Researcher: The target is a DUF1871 family protein from Planctomycetota.

Target sequence: MSLLSRKDYDKAIKVVTGVIHRWDPYGLLAGGAPQEEFDSEIQSLVAQIPRIDSKTDAAHAVSRIFSSAFEAETFTVKKCRDVGNGLHAALVAAGIIEA

Starting minibinder sequence: QTVEEIIREFIKEFYPLLRKHKKLTKKQKQQVRKMFFKFLRKLQSIDNEEAAKEIASEMMKELLELMEELEKEQ

In silico complex, binder last:
């Protein structure tokens, strides 16, 4: 992220957290996992924002990060397409990346 | 008790136990998380409530054993 102010970082964290929590892979949060369960993956996604220019970039970033943290066969690029599209849209809507 | 309820209890039991093992490094916690997620996926595939209870109990014991083993390496 080329603009790394505390305010920009906090905004990106909030946006990405919203996307990941609505997705809630494995139903962990719904099942009682603590709210910070996905924080490591969320922080990694925020760090990838400078490399996200498209819906496809977002899907690949989600796929890479969640495959590394969990299981690759659950988080293929194809399976991460919808959440990746949502991530891209949320980042654009928040003014964090350009359409 | 349904399989869905057994899975939710499995999730609720895991996280306090992980927090209690404070000597685990970030890498070791991730290793335990990976085993937990593999066990969770397997548990989600079980149809029989009695089998799910037995397997969940055994899986939790294995997770605890891994946490204790990893702490000893420090």

Modeller: All structures and effects on binding here are a prediction model's estimates, presumably reasonable but not measured.

Researcher: What happens with K12F/F36Y, in binder helices 1 and 2?

Modeller: Predicted binding is reduced. Binder position 12 still only grazes target Gly31, and Tyr36 rests on target Leu28 as Phe36 did. The added hydroxyl might suit that nonpolar neighbour poorly, but the contacts don't explain the loss.

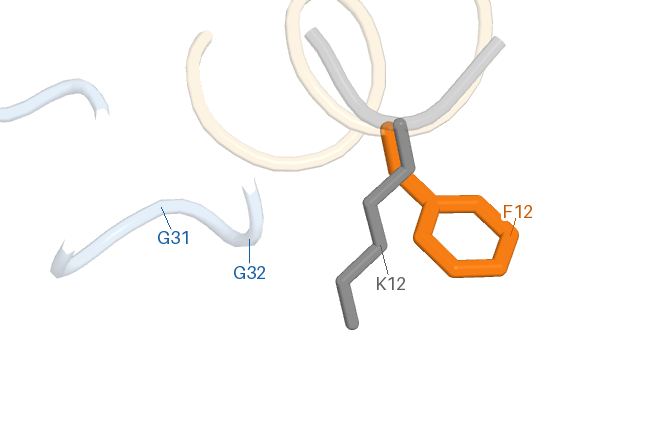
K12F near target Gly31 and Gly32, with the old side chain gray, the new one orange and target residues blue. Only one of the repeated predictions is pictured each time, with dashes for its possible hydrogen bonds; the discussion ignores those that don't recur across predictions.

Researcher: And I11Y/R33A, again from the starting sequence?

Modeller: It comes out far behind in the prediction. Binder Ile11 lay against target Leu28, Gly31 and Ala33. Binder Arg33 formed salt bridges with target Glu37 and Glu41, hydrogen-bonded to the Glu37 backbone and leaned on Phe70. Alanine lacks that charge and reach, but the variant has no reliable placement, and either edit could be responsible.

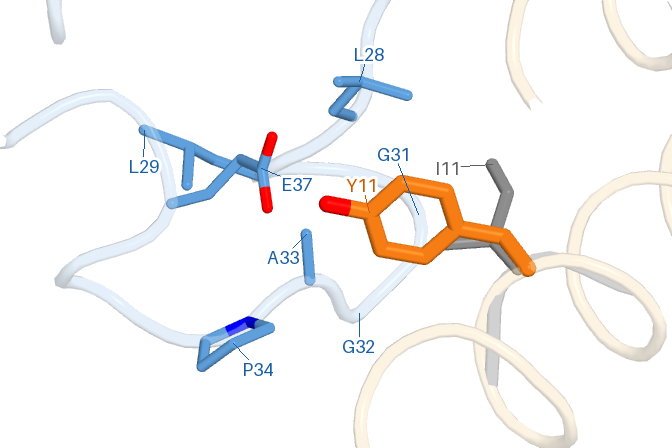
I11Y overlaid on the parent's pose, near target Leu28, Gly31 and Ala33.

Researcher: How does R8H/K34V fare?

Modeller: It is expected to be a weaker binder. In helix 1, His8 sits more firmly on target Gly31 than Arg8 did. In helix 2, Val34 loses lysine's hydrogen bond to the target Ser68 backbone and scarcely reaches Ala69. Losing that long, polar side chain may outweigh the gain.

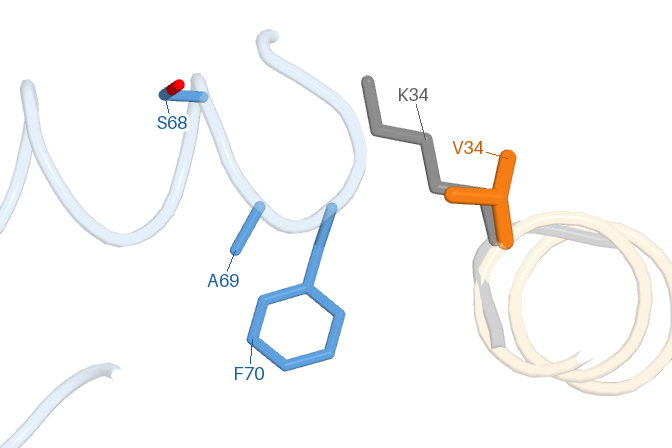
K34V beside target Ser68, Ala69 and Phe70.

Researcher: What about K12Q alone?

Modeller: Predicted affinity increases, making this the parent sequence. Lys12 skimmed target Gly31, and the uncharged Gln12 skims both Gly31 and Gly32. Elsewhere, binder Arg8 settles against target Gly31 and binder Phe37 against target Phe75, so the benefit may be indirect.

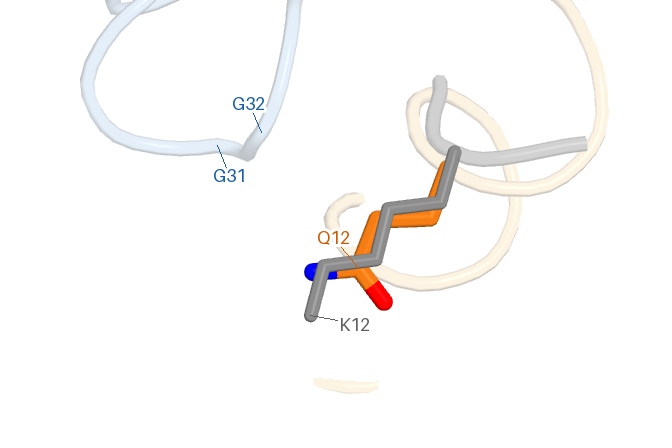
K12Q beside target Gly31 and Gly32.

Researcher: What does S57F do in helix 3?

Modeller: Predicted binding is essentially unchanged, and the edit isn't kept. Neither the small serine nor the bulky phenylalanine makes lasting contact with the target.

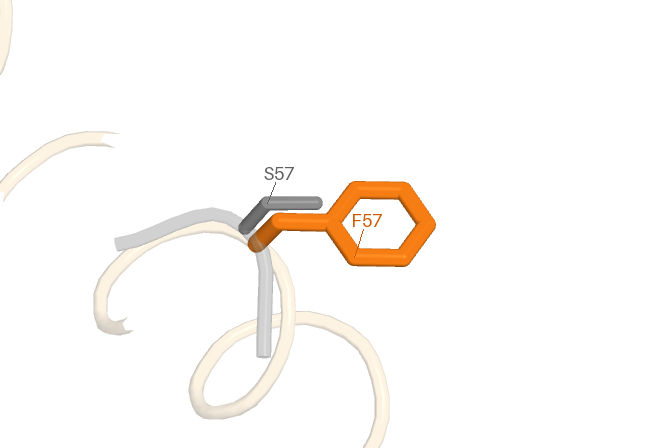
S57F, with no target residue close enough to draw.

Researcher: And R41K, in helix 2?

Modeller: It is predicted to be tolerated, without gain, so the parent sequence stays. Like arginine, Lys41 lies against target Tyr26, pairs with Glu71 and hydrogen-bonds to Thr74, although binder Phe37 loses target Phe75. Either long, positive side chain seems to serve.

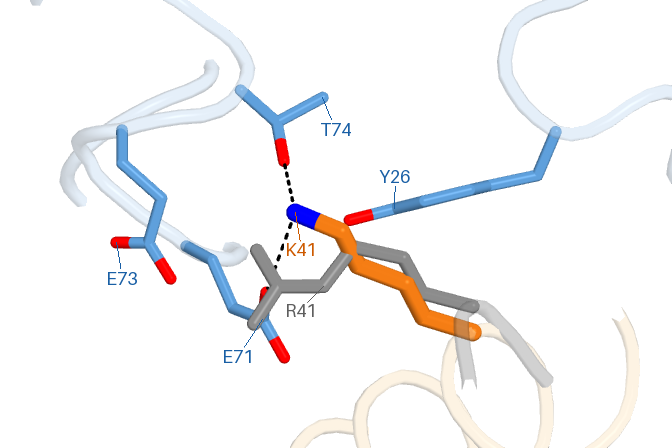
R41K among target Tyr26, Glu71, Glu73 and Thr74.

Researcher: How does the round with I11A/R33A go?

Modeller: The pair is predicted to be severely damaging, and no dependable bound arrangement emerges. The alanines remove both the hydrophobic bulk against target Leu28 and Ala33 and the charge facing target Glu37 and Glu41. This round cannot separate their costs.

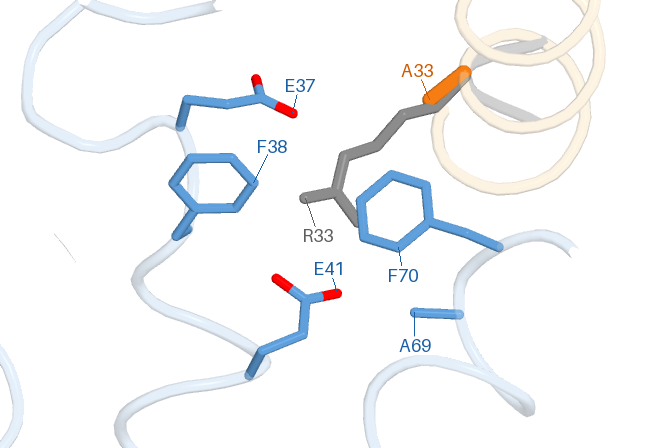
R33A overlaid on the parent's pose, near target Glu37, Glu41 and Phe70.

Researcher: What comes of F37Q/Q44H, both in helix 2?

Modeller: Predicted affinity decreases sharply. Binder Phe37 touched target Tyr26, Leu28, Phe70 and Phe75, whereas Gln37 keeps only Tyr26 and Phe70. Binder His44 loses glutamine's hydrogen bond to the target Tyr26 backbone, and binder Arg8, Ile11 and Lys38 also shed contacts. A polar amide probably suits this hydrophobic patch poorly, though both edits may contribute.

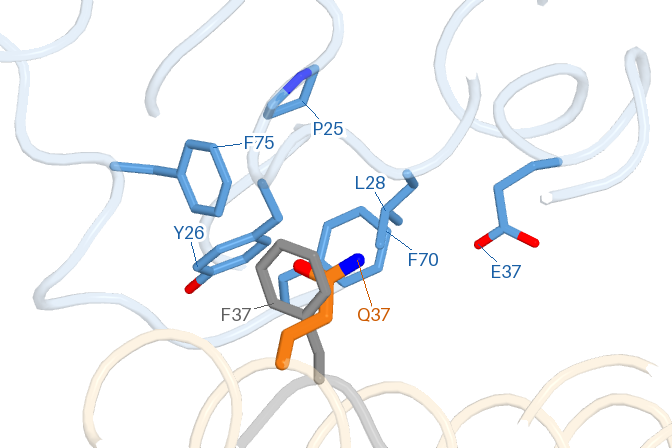
F37Q among target Tyr26, Leu28, Phe70 and Phe75.

Researcher: What about R33M by itself?

Modeller: It is expected to be a much weaker binder, and it cannot be placed reliably. Methionine is long but uncharged, so it cannot replace arginine's salt bridges to target Glu37 and Glu41. This isolated edit suggests that losing Arg33 could also suffice to explain both R33A rounds.

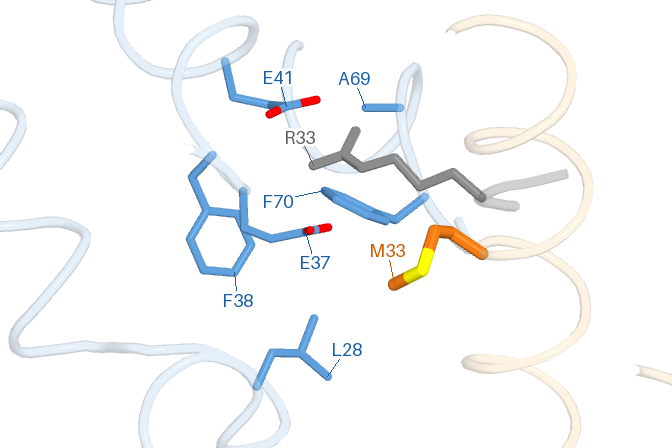
R33M near target Glu37, Glu41 and Phe70.

Researcher: And P16A/F37I?

Modeller: That comes out ahead in the prediction, and both edits enter the parent sequence. Binder Ile37 keeps target Tyr26, Leu28 and Phe70, exchanging Phe75 for Glu71. Binder Ile11 loses target Leu28 and Ala33, and binder Lys38 loses target Glu71. Position 16 has no stable target contact either way. Isoleucine may fit the patch better, or removing proline may steady helix 1; neither edit is tested alone.

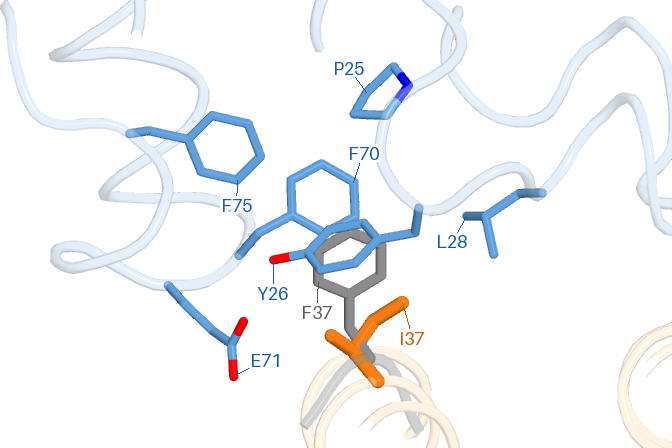
F37I among target Tyr26, Leu28, Phe70, Glu71 and Phe75.

Researcher: What follows from R8Q/I37E?

Modeller: Predicted binding is greatly reduced, leaving no trustworthy pose. Binder Arg8 only brushed target Gly31, while Ile37 occupied the hydrophobic patch. Putting a negative charge there, beside target Glu71, is the likelier cause.

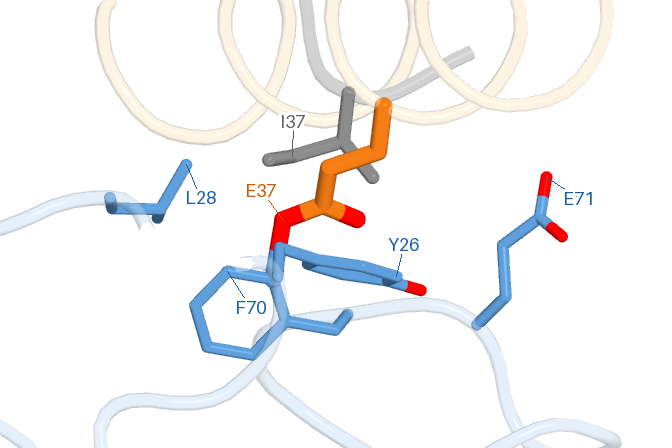
I37E near target Tyr26, Leu28, Phe70 and Glu71.

Researcher: How about I11R/K34M?

Modeller: It falls far behind the parent sequence in the prediction. Binder Arg11 meets target Gly31 as isoleucine did. Binder Met34 gives up the bond to the target Ser68 backbone and only brushes Ala69 and Phe70. New contacts from binder Tyr15 and Gln30 apparently don't compensate. Like valine, methionine has no side-chain hydrogen-bond donor, though Arg11 may share the blame.

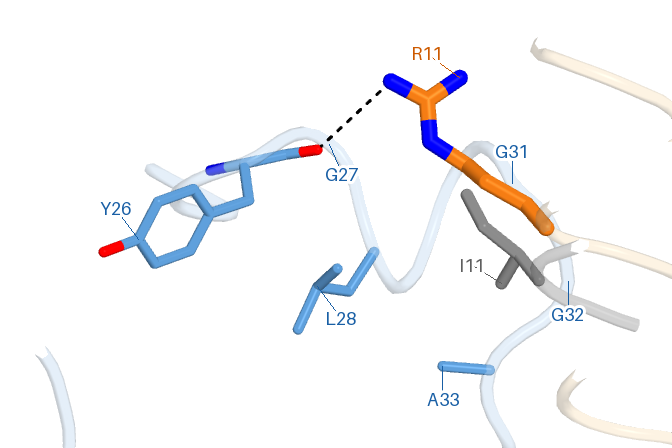
I11R near target Leu28, Gly31 and Ala33.

Researcher: What does R33H/R41K give?

Modeller: A large decrease in predicted affinity. Binder His33 hydrogen-bonds to target Glu37 and touches Phe70, but arginine's salt bridges vanish. Binder Lys41 still pairs with target Glu71 and Glu73 while losing Tyr26 and Thr74, and binder Lys34 loses its bond to target Ser68. Since R41K alone was tolerated earlier, the shorter, mostly neutral histidine is the main suspect.

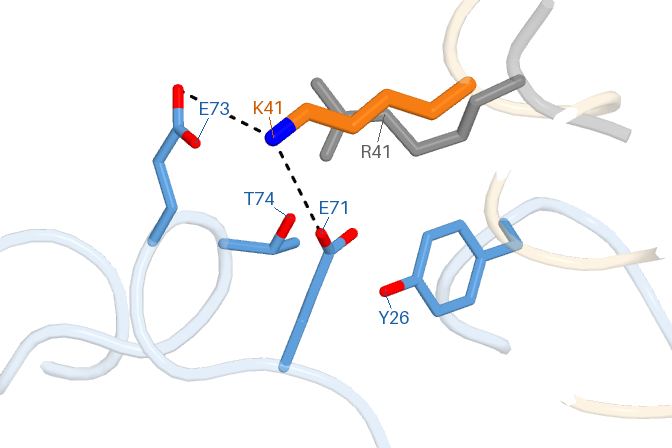
R41K near target Tyr26, Glu71, Glu73 and Thr74.

Researcher: And R41K/Q44R?

Modeller: This pair is predicted to be advantageous and joins the parent sequence. Binder Gln44 had only slight contact with target Tyr26, whereas Arg44 hydrogen-bonds to its backbone. Binder Lys41 keeps target Tyr26 and the Glu71 salt bridge but loses Glu73 and Thr74. Arginine's reach at position 44 plausibly supplies the gain, though Q44R is never tried alone.

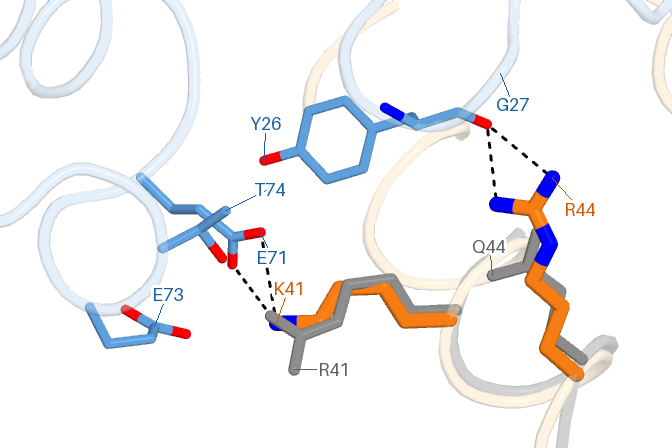
R41K/Q44R beside target Tyr26, Gly27, Glu71 and Thr74.

Researcher: What happens with K26Y, in helix 2?

Modeller: It comes out about level in the prediction and isn't kept. Tyrosine preserves lysine's hydrogen bond to target Ser40 and adds packing there, with no evident benefit.

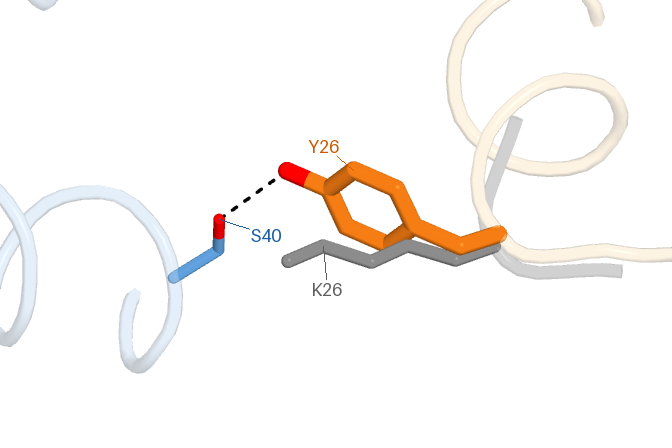
K26Y beside target Ser40.

Researcher: How does F36H/I37L do?

Modeller: Predicted binding is strongly reduced. Binder Phe36 rested on target Leu28, which His36 hardly reaches, while Leu37 retains isoleucine's partners, target Tyr26, Leu28 and Phe70. Binder Arg8, Ile11 and Gln30 gain contacts without rescuing it. The smaller, more polar ring probably covers Leu28 poorly, but leucine's different shape could matter too.

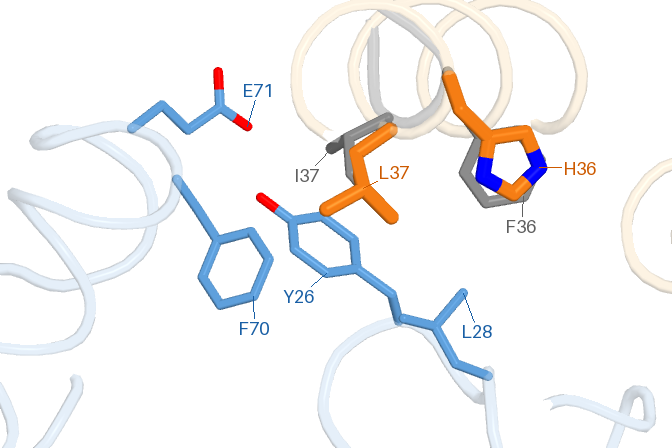
F36H/I37L among target Tyr26, Leu28, Phe70 and Glu71.

Researcher: What about R33D/R44K?

Modeller: It is predicted to be highly damaging. Binder Lys44 keeps arginine's bond to the target Tyr26 backbone, but Asp33 replaces the salt bridges with a negative charge near target Glu37. Repulsion in place of attraction is the likely explanation.

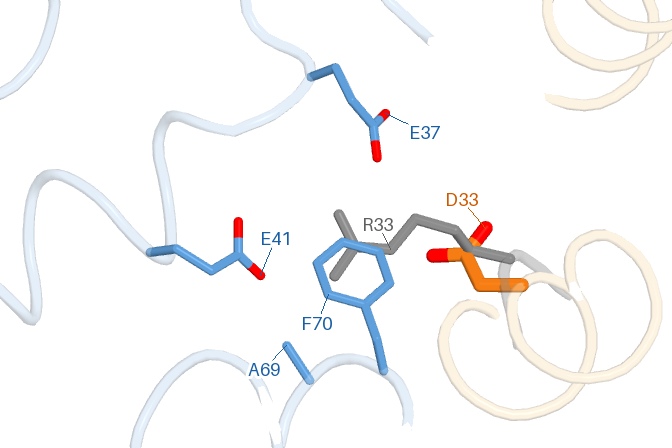
R33D near target Glu37, Glu41 and Phe70.

Researcher: And E58A/E65D, in helix 3?

Modeller: Predicted affinity hardly moves, so the parent sequence stands. Neither binder position engages the target consistently, before or after.

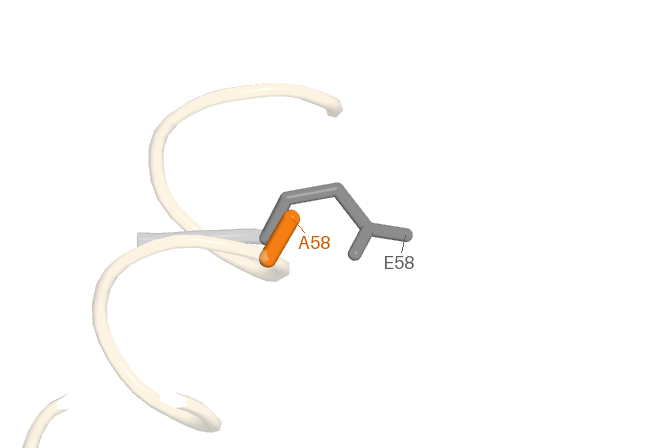
E58A, with no target residue near enough to show.

Researcher: What does K26N do?

Modeller: Predicted binding is about unchanged, and the edit isn't carried forward. The shorter Asn26 loses the hydrogen bond to target Ser40, suggesting that this bond contributes little.

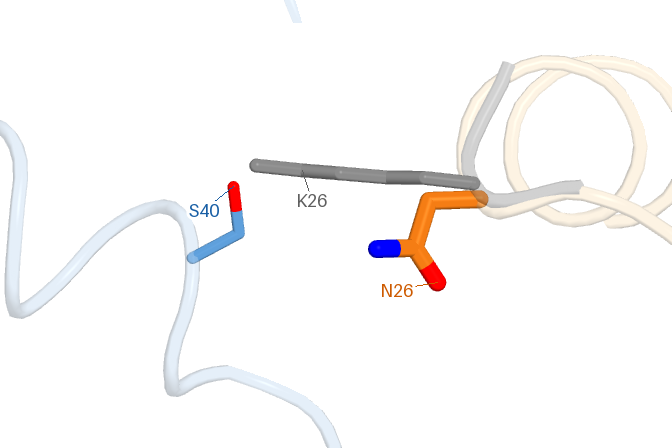
K26N near target Ser40.

Researcher: Which design is best overall?

Modeller: The one carrying K12Q/P16A/F37I/R41K/Q44R. It comes out far ahead of the start in the prediction, with a confidently modelled interface.

Final sequence: QTVEEIIREFIQEFYALLRKHKKLTKKQKQQVRKMFIKFLKKLRSIDNEEAAKEIASEMMKELLELMEELEKEQ

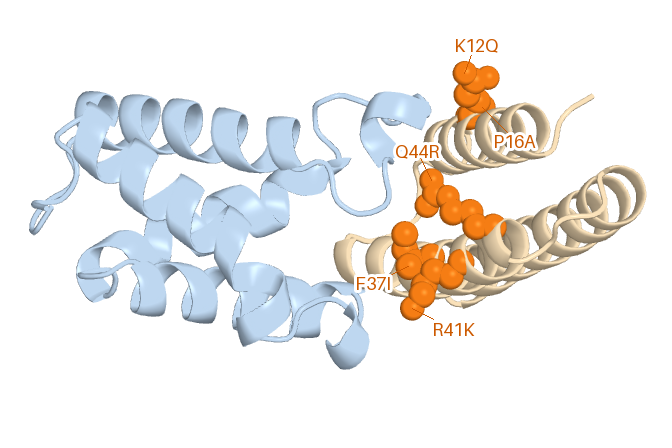
The final complex, with the target pale blue, the binder pale orange and side chains that differ from the start as orange spheres.

Researcher: What does this target want from a binder?

Modeller: The predictions most clearly favor arginine at binder position 33, facing target Glu37 and Glu41. Every variant with alanine, methionine, histidine or aspartate there falls far behind. They also favor hydrophobic side chains nearby on helix 2: Phe36 against target Leu28, and Ile37 among target Tyr26, Leu28 and Phe70.

Around that core, they favor long, positive side chains: binder Lys34 bonding to the target Ser68 backbone, lysine or arginine at 41 pairing with target Glu71, and Arg44 reaching the target Tyr26 backbone. In helix 1, Gln12 is preferred to lysine, Ile11 covers target Gly31, and the unedited Tyr15 meets target Ala33, Pro34 and Glu37.

The predictions argue against polar or acidic residues at binder positions 36 and 37, nonpolar ones at 34, and replacing Ile11, although all of that evidence comes from paired edits. The edits at position 26 and in helix 3 make little predicted difference.